The target is a DUF6916 domain-containing protein from Phyllobacteriaceae, and the sequence here may be just one of its domains. The site lies mostly on β-strands, where hydrophobic side chains sit among polar and charged ones, and extends into neighboring loops. The binder is a nanobody of 117 residues. Every structure and outcome below is computed, and none has been tested in the laboratory.

Target sequence: MVSAADFERAAGSVFTVSAGGRRFSLELTQVRRIEASPRDGGGFTLLFKGPGDVRLPQAIYHFTGDTIADDIFIVPVSVDASGYHYEAVFN

Starting nanobody: EVQLVESGGGLVQPGRSLTLSCAASGSSISTALMGWYRQAPGKQRELVAAIFGSQRYYADSVKGRFTISRDNAKNSIYLQMNSLRPEDTALYYCARSEPFDVDKVYWGQGTQVTVSS

Predicted starting complex, target first:
Amino acid sequence: MVSAADFERAAGSVFTVSAGGRRFSLELTQVRRIEASPRDGGGFTLLFKGPGDVRLPQAIYHFTGDTIADDIFIVPVSVDASGYHYEAVFN
Amino acid sequence: EVQLVESGGGLVQPGRSLTLSCAASGSSISTALMGWYRQAPGKQRELVAAIFGSQRYYADSVKGRFTISRDNAKNSIYLQMNSLRPEDTALYYCARSEPFDVDKVYWGQGTQVTVSS
Repeated sequence: MVSAADFERAAGSVFTVSAGGRRFSLELTQVRRIEASPRDGGGFTLLFKGPGDVRLPQAIYHFTGDTIADDIFIVPVSVDASGYHYEAVFN
Repeated sequence: EVQLVESGGGLVQPGRSLTLSCAASGSSISTALMGWYRQAPGKQRELVAAIFGSQRYYADSVKGRFTISRDNAKNSIYLQMNSLRPEDTALYYCARSEPFDVDKVYWGQGTQVTVSS
């Protein structure tokens, strides 16, 4: 089971994100711990940034980083000059 | 064949609570991405809440008021809706998404929730 600390150590790194044979690069930009979470070891929110020319629909993707591999549900939550932003919540 | 049947909708006064249920058949939901969506008249369908493993997602408009849950033994998900507001009025849909296939989504027929005085 992945933890907030695992992702905090990976903050700023780029994950290979894949579904259905398609591959994307998303940067982990933020890890926020959640107050009063029932999750064992504490809840947390992740923010990822991807290219501005592709919007990933909300779905489960396989995430592979240097030290973490996991299936993560993400939701696109905003877009700005730096790209599309996605949120994952572990709670 | 995957089938999803929603129930629990109705007419309620503002500030009251409802629980929606979605019974799934044809496939186990235990490892699936399951979600509740809603569509109000004249608006696009929007994700309200979702559950996948230890992940739970809530739209900002419902955080703190709605809770999604899953009962694997009954192959069902639920949406507890507290402190209901008129803007929560919508047709609520249960959905099952296949992992890694963004185009495969199974939908129920929907259950109407109306919040009015």

At the start, the nanobody's Leu33 in CDR1 and Ala50, Phe52, Gln55 and Tyr57 in CDR2 gather around target Phe73. CDR3 covers the stretch around target Ile60 and Tyr61, while framework residues Tyr37 and Leu47 meet target Gln58.

What happens with threonine in place of Ser54? This CDR2 serine hydrogen-bonds to target Arg39, and its backbone pairs with that of target Asn91. Predicted binding is about the same. Threonine keeps the Arg39 bond but not the pairing, while binder Arg56 gains a backbone hydrogen bond with target Val89, perhaps an even trade. The starting design stays.

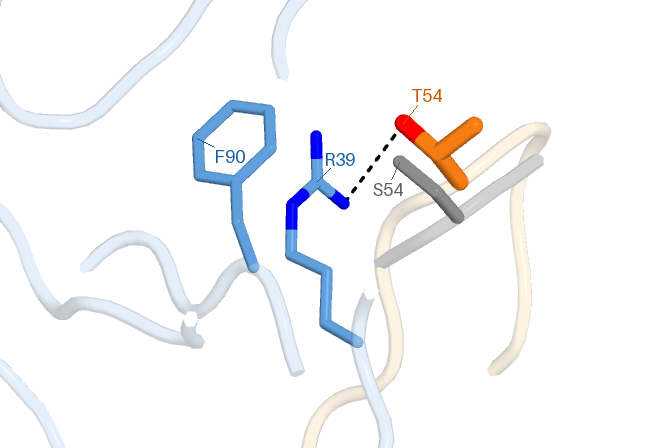
Threonine (orange) in place of Ser54 (gray), with target Arg39 and Phe90 in blue. Dashes in these pictures mark polar contacts in a single prediction; the text goes by what most predictions agree on, which may be fewer bonds.

Does asparagine in place of Thr31, a CDR1 residue with no consistent target contact, make a difference? Computed binding is essentially unchanged, and threonine stays. The mutant cannot be placed reliably on the target, so contacts offer no explanation.

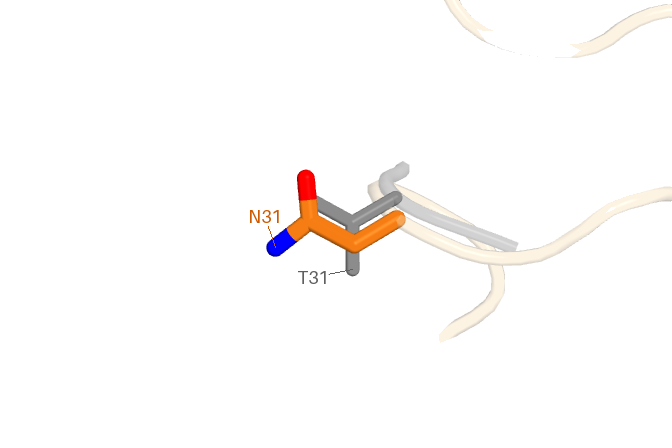
Asparagine in place of Thr31, with no target residue near enough to draw.

What about serine in place of Gln55? The glutamine lies against target Ile72, Phe73, Val89 and Phe90 and hydrogen-bonds to the Phe73 backbone. The substitution is predicted to diminish binding and is dropped. The mutant's pose is uncertain, but serine may be too short to span this patch.

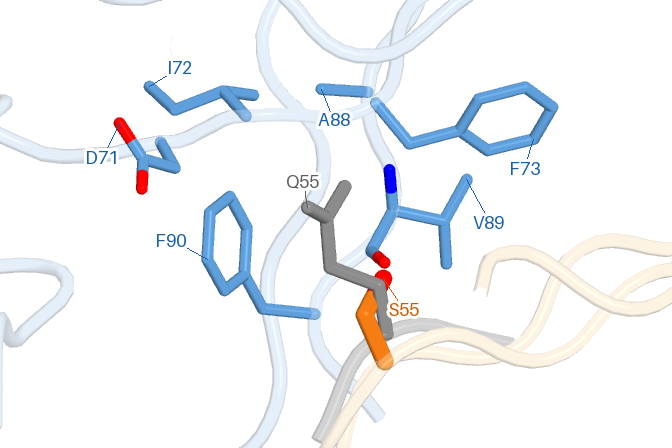
Serine in place of Gln55, laid onto the earlier design's pose, near target Ile72, Phe73, Val89 and Phe90.

How does tyrosine fare in place of Phe100? This CDR3 residue touches target Ala19, Ile60, Tyr61, His62 and Asp71, and shares a backbone hydrogen bond with target Gly20. The prediction is level with the start, so phenylalanine remains. Tyrosine preserves the packing and hydrogen-bonds to Asp71, which may offset the disappearance of the Gly20 bond.

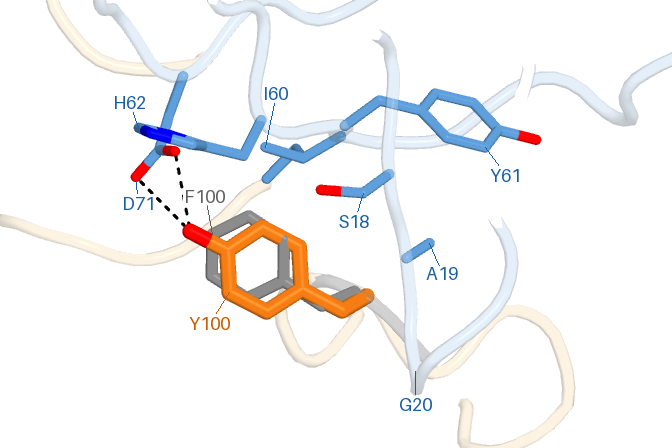
Tyrosine in place of Phe100, among target Ala19, Gly20, Ile60, Tyr61, His62 and Asp71.

And what of asparagine in place of Phe100, which puts a small amide among those same neighbors? Predicted binding again hardly moves, and the substitution is not kept. Asparagine only grazes target Ser18, Ala19, Gly20, Ile60 and His62. The contacts do not explain why so much packing can be spared, a reminder that a well-surrounded residue need not be essential.

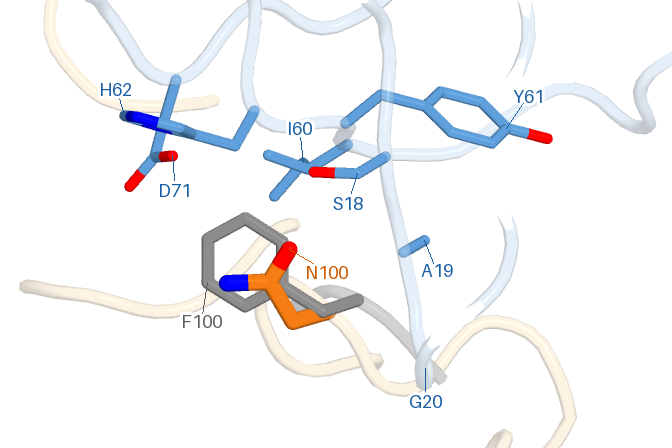
Asparagine in place of Phe100, near target Ser18, Ala19, Gly20, Ile60 and His62.

What follows from phenylalanine in place of Leu33, the CDR1 residue resting on target Ile60 and Phe73? The result is a predicted loss, and leucine stays. No dependable pose emerges, so it is only a guess that the rigid ring crowds a space that suits leucine.

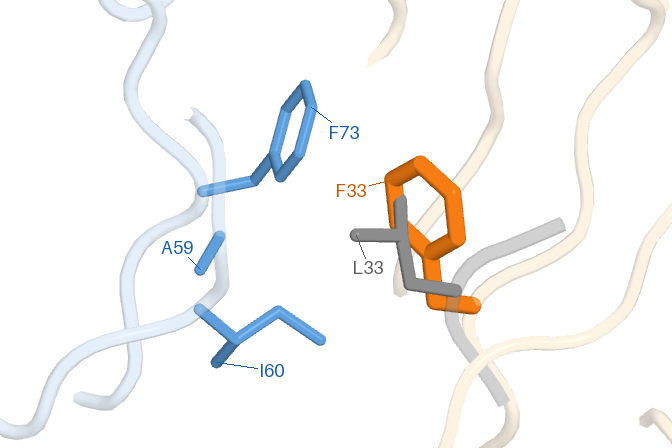
Phenylalanine in place of Leu33, beside target Ala59, Ile60 and Phe73.

How does the design respond to glycine in place of Ser54, given the serine's bonds to target Arg39 and Asn91? The substitution is computed to be neutral and is left behind. The mutant's placement is unclear, though the outcome suggests that the hydroxyl is dispensable.

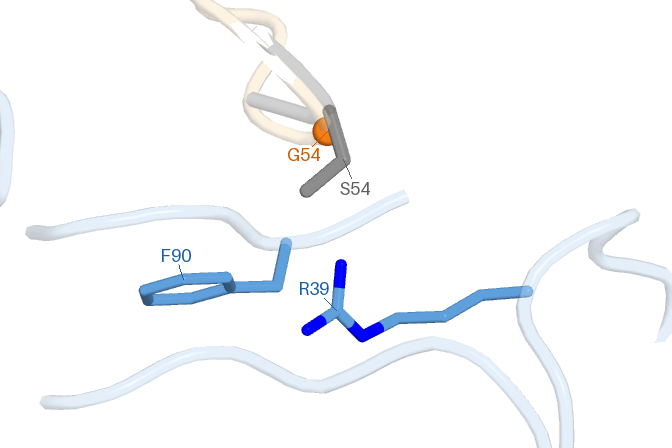
Glycine in place of Ser54, with target Arg39 and Phe90.

What does tryptophan do in place of Tyr57, whose ring lies on target Phe73 and Val75? It is predicted to boost binding. Tryptophan keeps both contacts and adds a hydrogen bond to target Glu87, while binder Gln55 gives up its packing against Phe73 and bonds to the backbone of target Asp71. The indole probably suits this spot by covering hydrophobic surface while offering its NH to a carboxylate. This mutant becomes the best design so far.

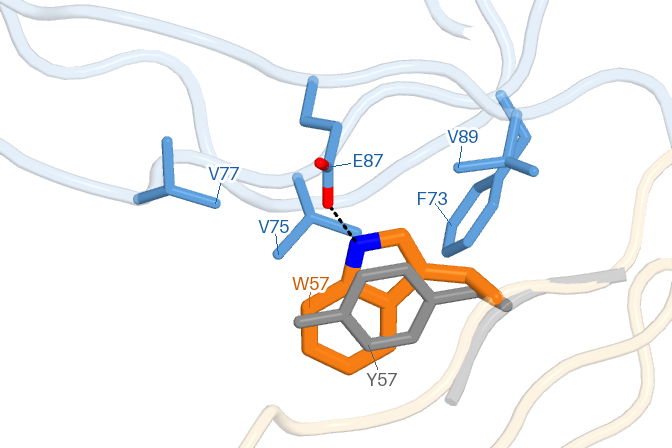
Tryptophan in place of Tyr57, with target Phe73, Val75, Val77, Glu87 and Val89.

With Trp57 carried forward, what comes of arginine in place of Gly53, a CDR2 residue without lasting target contact? The substitution is computed to be favorable and is kept. Arginine forms a salt bridge with target Asp71, and binder Leu47 comes against target Phe73. Reaching an acidic group that glycine cannot is a plausible source of the gain.

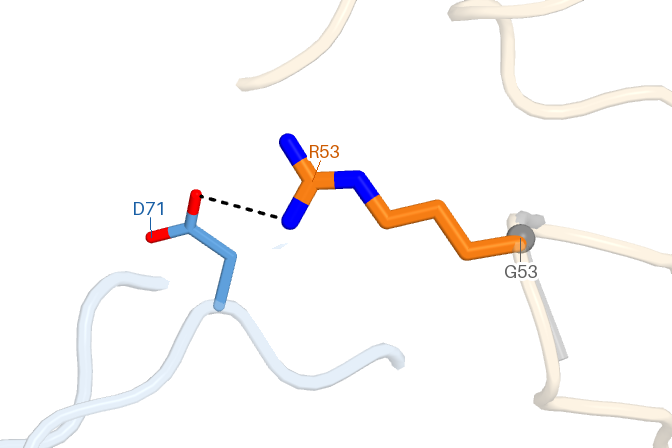
Arginine in place of Gly53, with target Asp71.

What comes of glutamine in place of Ser97, a CDR3 residue that also lacks a regular partner? Predicted binding matches the best design so far, which keeps its serine. Glutamine merely brushes target Gln58 and Ala59. Elsewhere, binder Phe52 and Gln55 pick up contact with target Phe73 as Leu47 loses it, and Gln55 trades its bond to target Asp71 for packing against Val89. These shifts may cancel out.

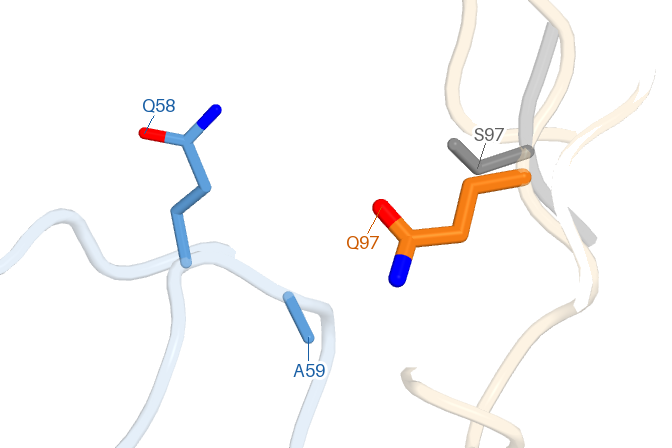
Glutamine in place of Ser97, near target Gln58 and Ala59.

How about tryptophan in place of Phe52, which now sits against target Ile60 and Asp71? This brings a large predicted gain, and the mutant becomes the best design so far. Tryptophan holds both contacts and reaches target Ile72. Binder Gln55 settles against target Phe73 and Val89, and binder Leu47 moves from Phe73 to Val75, although Asp71 loses its salt bridge with Arg53 and its hydrogen bond with Gln55. The larger ring seems to improve the overall fit enough to outweigh those polar losses.

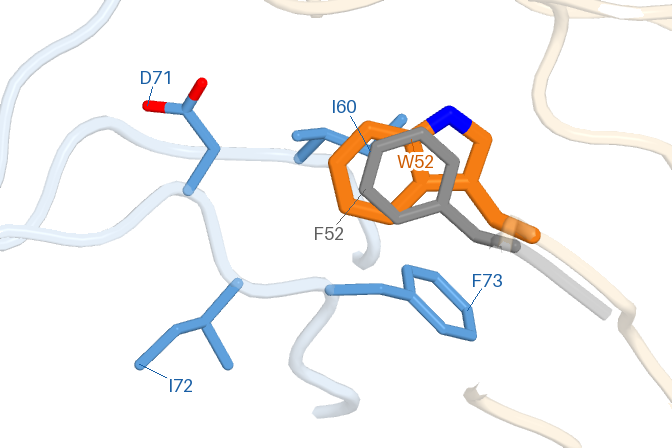
Tryptophan in place of Phe52, with target Ile60, Asp71, Ile72 and Phe73.

In this new setting, what is the effect of tyrosine in place of Trp57? The tryptophan touches target Val75 and Glu87 and hydrogen-bonds to the latter. Restoring the original residue is predicted to diminish binding sharply, so Trp57 stays. Tyrosine retains only Val75, which points to the Glu87 interaction as a likely part of tryptophan's advantage.

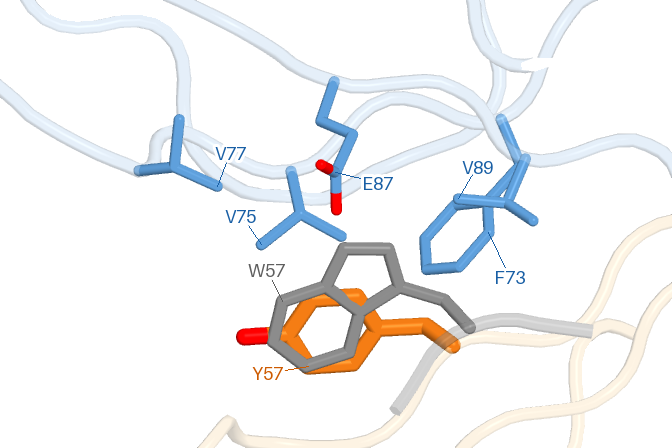
Tyrosine in place of Trp57, with target Phe73, Val75 and Glu87.

What happens with aspartate in place of Gln55, which lies along target Phe73, Val89 and Phe90 and bonds to the Phe73 backbone? The answer is a predicted gain, and aspartate joins the best design so far. It stays against Val89 and Phe90, forms a salt bridge with target Arg39 and hydrogen-bonds to the backbone of target Asn91. The backbone of binder Arg56 also bonds to Asn91, while Ser54 releases both Arg39 and Asn91. A charged partner probably suits Arg39 better than the serine does.

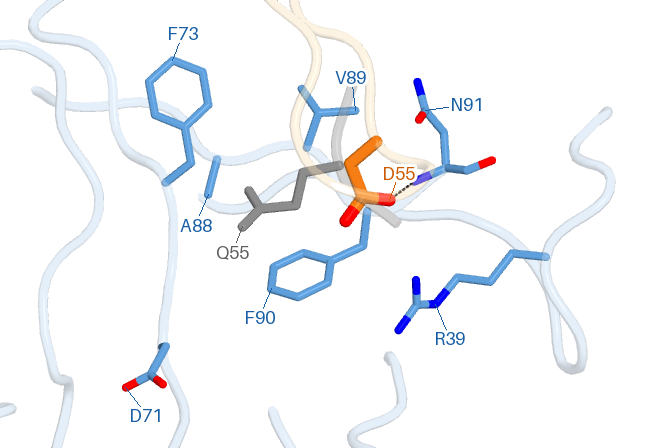
Aspartate in place of Gln55, with target Arg39, Phe73, Val89, Phe90 and Asn91.

Now that the serine only skims target Asn91, how does threonine fare in place of Ser54? Computed binding holds steady, and serine is retained. Threonine makes the same faint contact, so its extra methyl group apparently has little to act on.

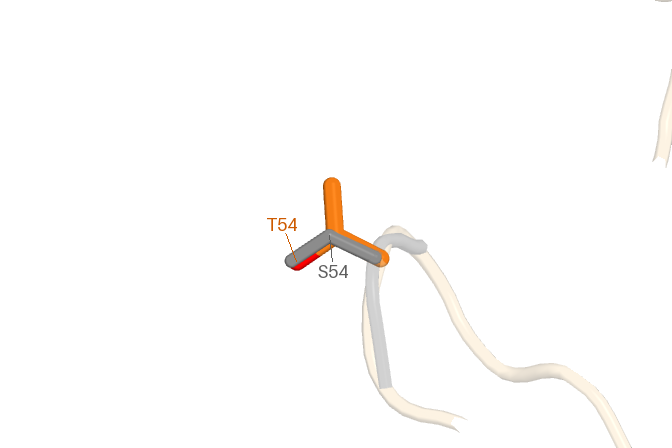
Threonine in place of Ser54, with no target residue close enough to show.

What does methionine do in place of Trp57, which at this point covers target Phe73, Val75 and Glu87 and hydrogen-bonds to Glu87? It is computed to be strongly unfavorable and is discarded. Methionine touches target Phe73, Val75 and Val89 but leaves Glu87. Binder Leu47 shifts from target Gln58 and Val75 to Phe73, which Ala50 no longer touches, and new polar links join binder Trp52 to the target's Asp71 backbone and Arg53 to Asp70. As with tyrosine, hydrophobic contact seems unable to replace the indole's broad face and hydrogen bond.

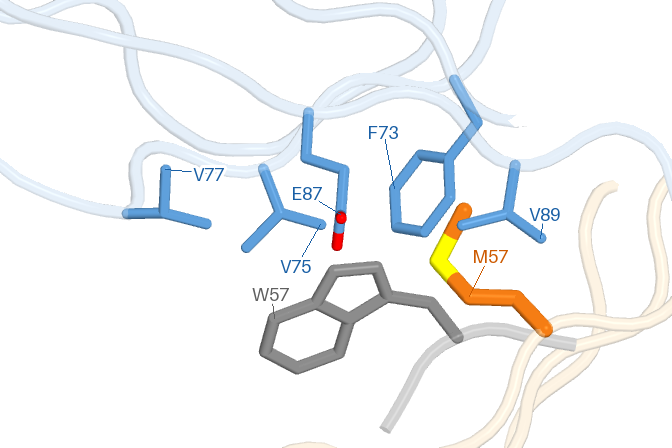
Methionine in place of Trp57, with target Phe73, Val75, Glu87 and Val89.

What about glutamate in place of Asp55, the residue that pairs with target Arg39, bonds to Asn91 and rests on Val89 and Phe90? The outcome is a predicted loss, so aspartate stays. Glutamate behaves like the original glutamine, lying against target Ile72, Phe73, Val89 and Phe90 and bonding to the Phe73 backbone. Binder Ser54 resumes its old bonds, and the Arg56 backbone switches from target Asn91 to Val89. The extra methylene probably carries the charge out of position for the salt bridge.

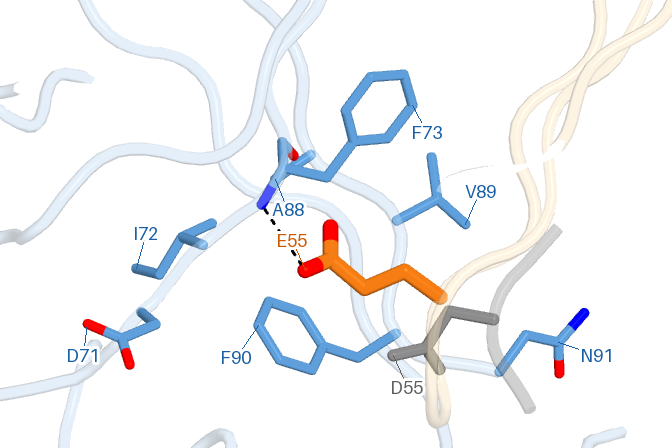
Glutamate in place of Asp55, with target Ile72, Phe73, Val89, Phe90 and Asn91.

The best design overall carries tryptophan in place of Phe52, arginine in place of Gly53, aspartate in place of Gln55 and tryptophan in place of Tyr57, all in CDR2. Together they give a large predicted gain over the start, with a confidently modelled interface.

Final nanobody: EVQLVESGGGLVQPGRSLTLSCAASGSSISTALMGWYRQAPGKQRELVAAIWRSDRWYADSVKGRFTISRDNAKNSIYLQMNSLRPEDTALYYCARSEPFDVDKVYWGQGTQVTVSS

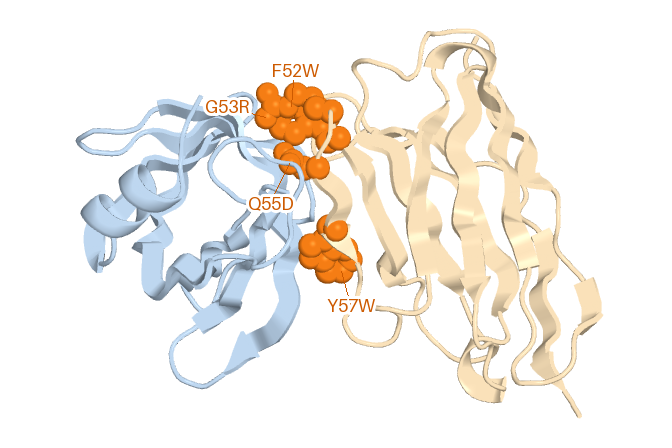
The whole final complex, with the target pale blue, the nanobody pale orange and the side chains that differ from the start as orange spheres.

Against this target, the predictions favor large aromatic side chains on the strands, flanked by well-placed polar groups. The clearest preferences are tryptophan at binder position 52, against target Ile60 and Asp71, and tryptophan at 57, covering Phe73 and Val75 while bonding to Glu87. Position 55 favors a short acidic side chain that meets target Arg39 and Asn91. Arginine is favored over glycine at 53, although its salt bridge is absent from the final interface. Binder Leu33, Tyr37, Leu47, Ala50 and Arg56, with Pro99, Phe100 and Val102 in CDR3, complete the contact surface, and the substitutions tried at 31, 54, 97 and 100 matter little. The predictions argue against phenylalanine at 33, serine or glutamate at 55 and, above all, tyrosine or methionine in place of Trp57.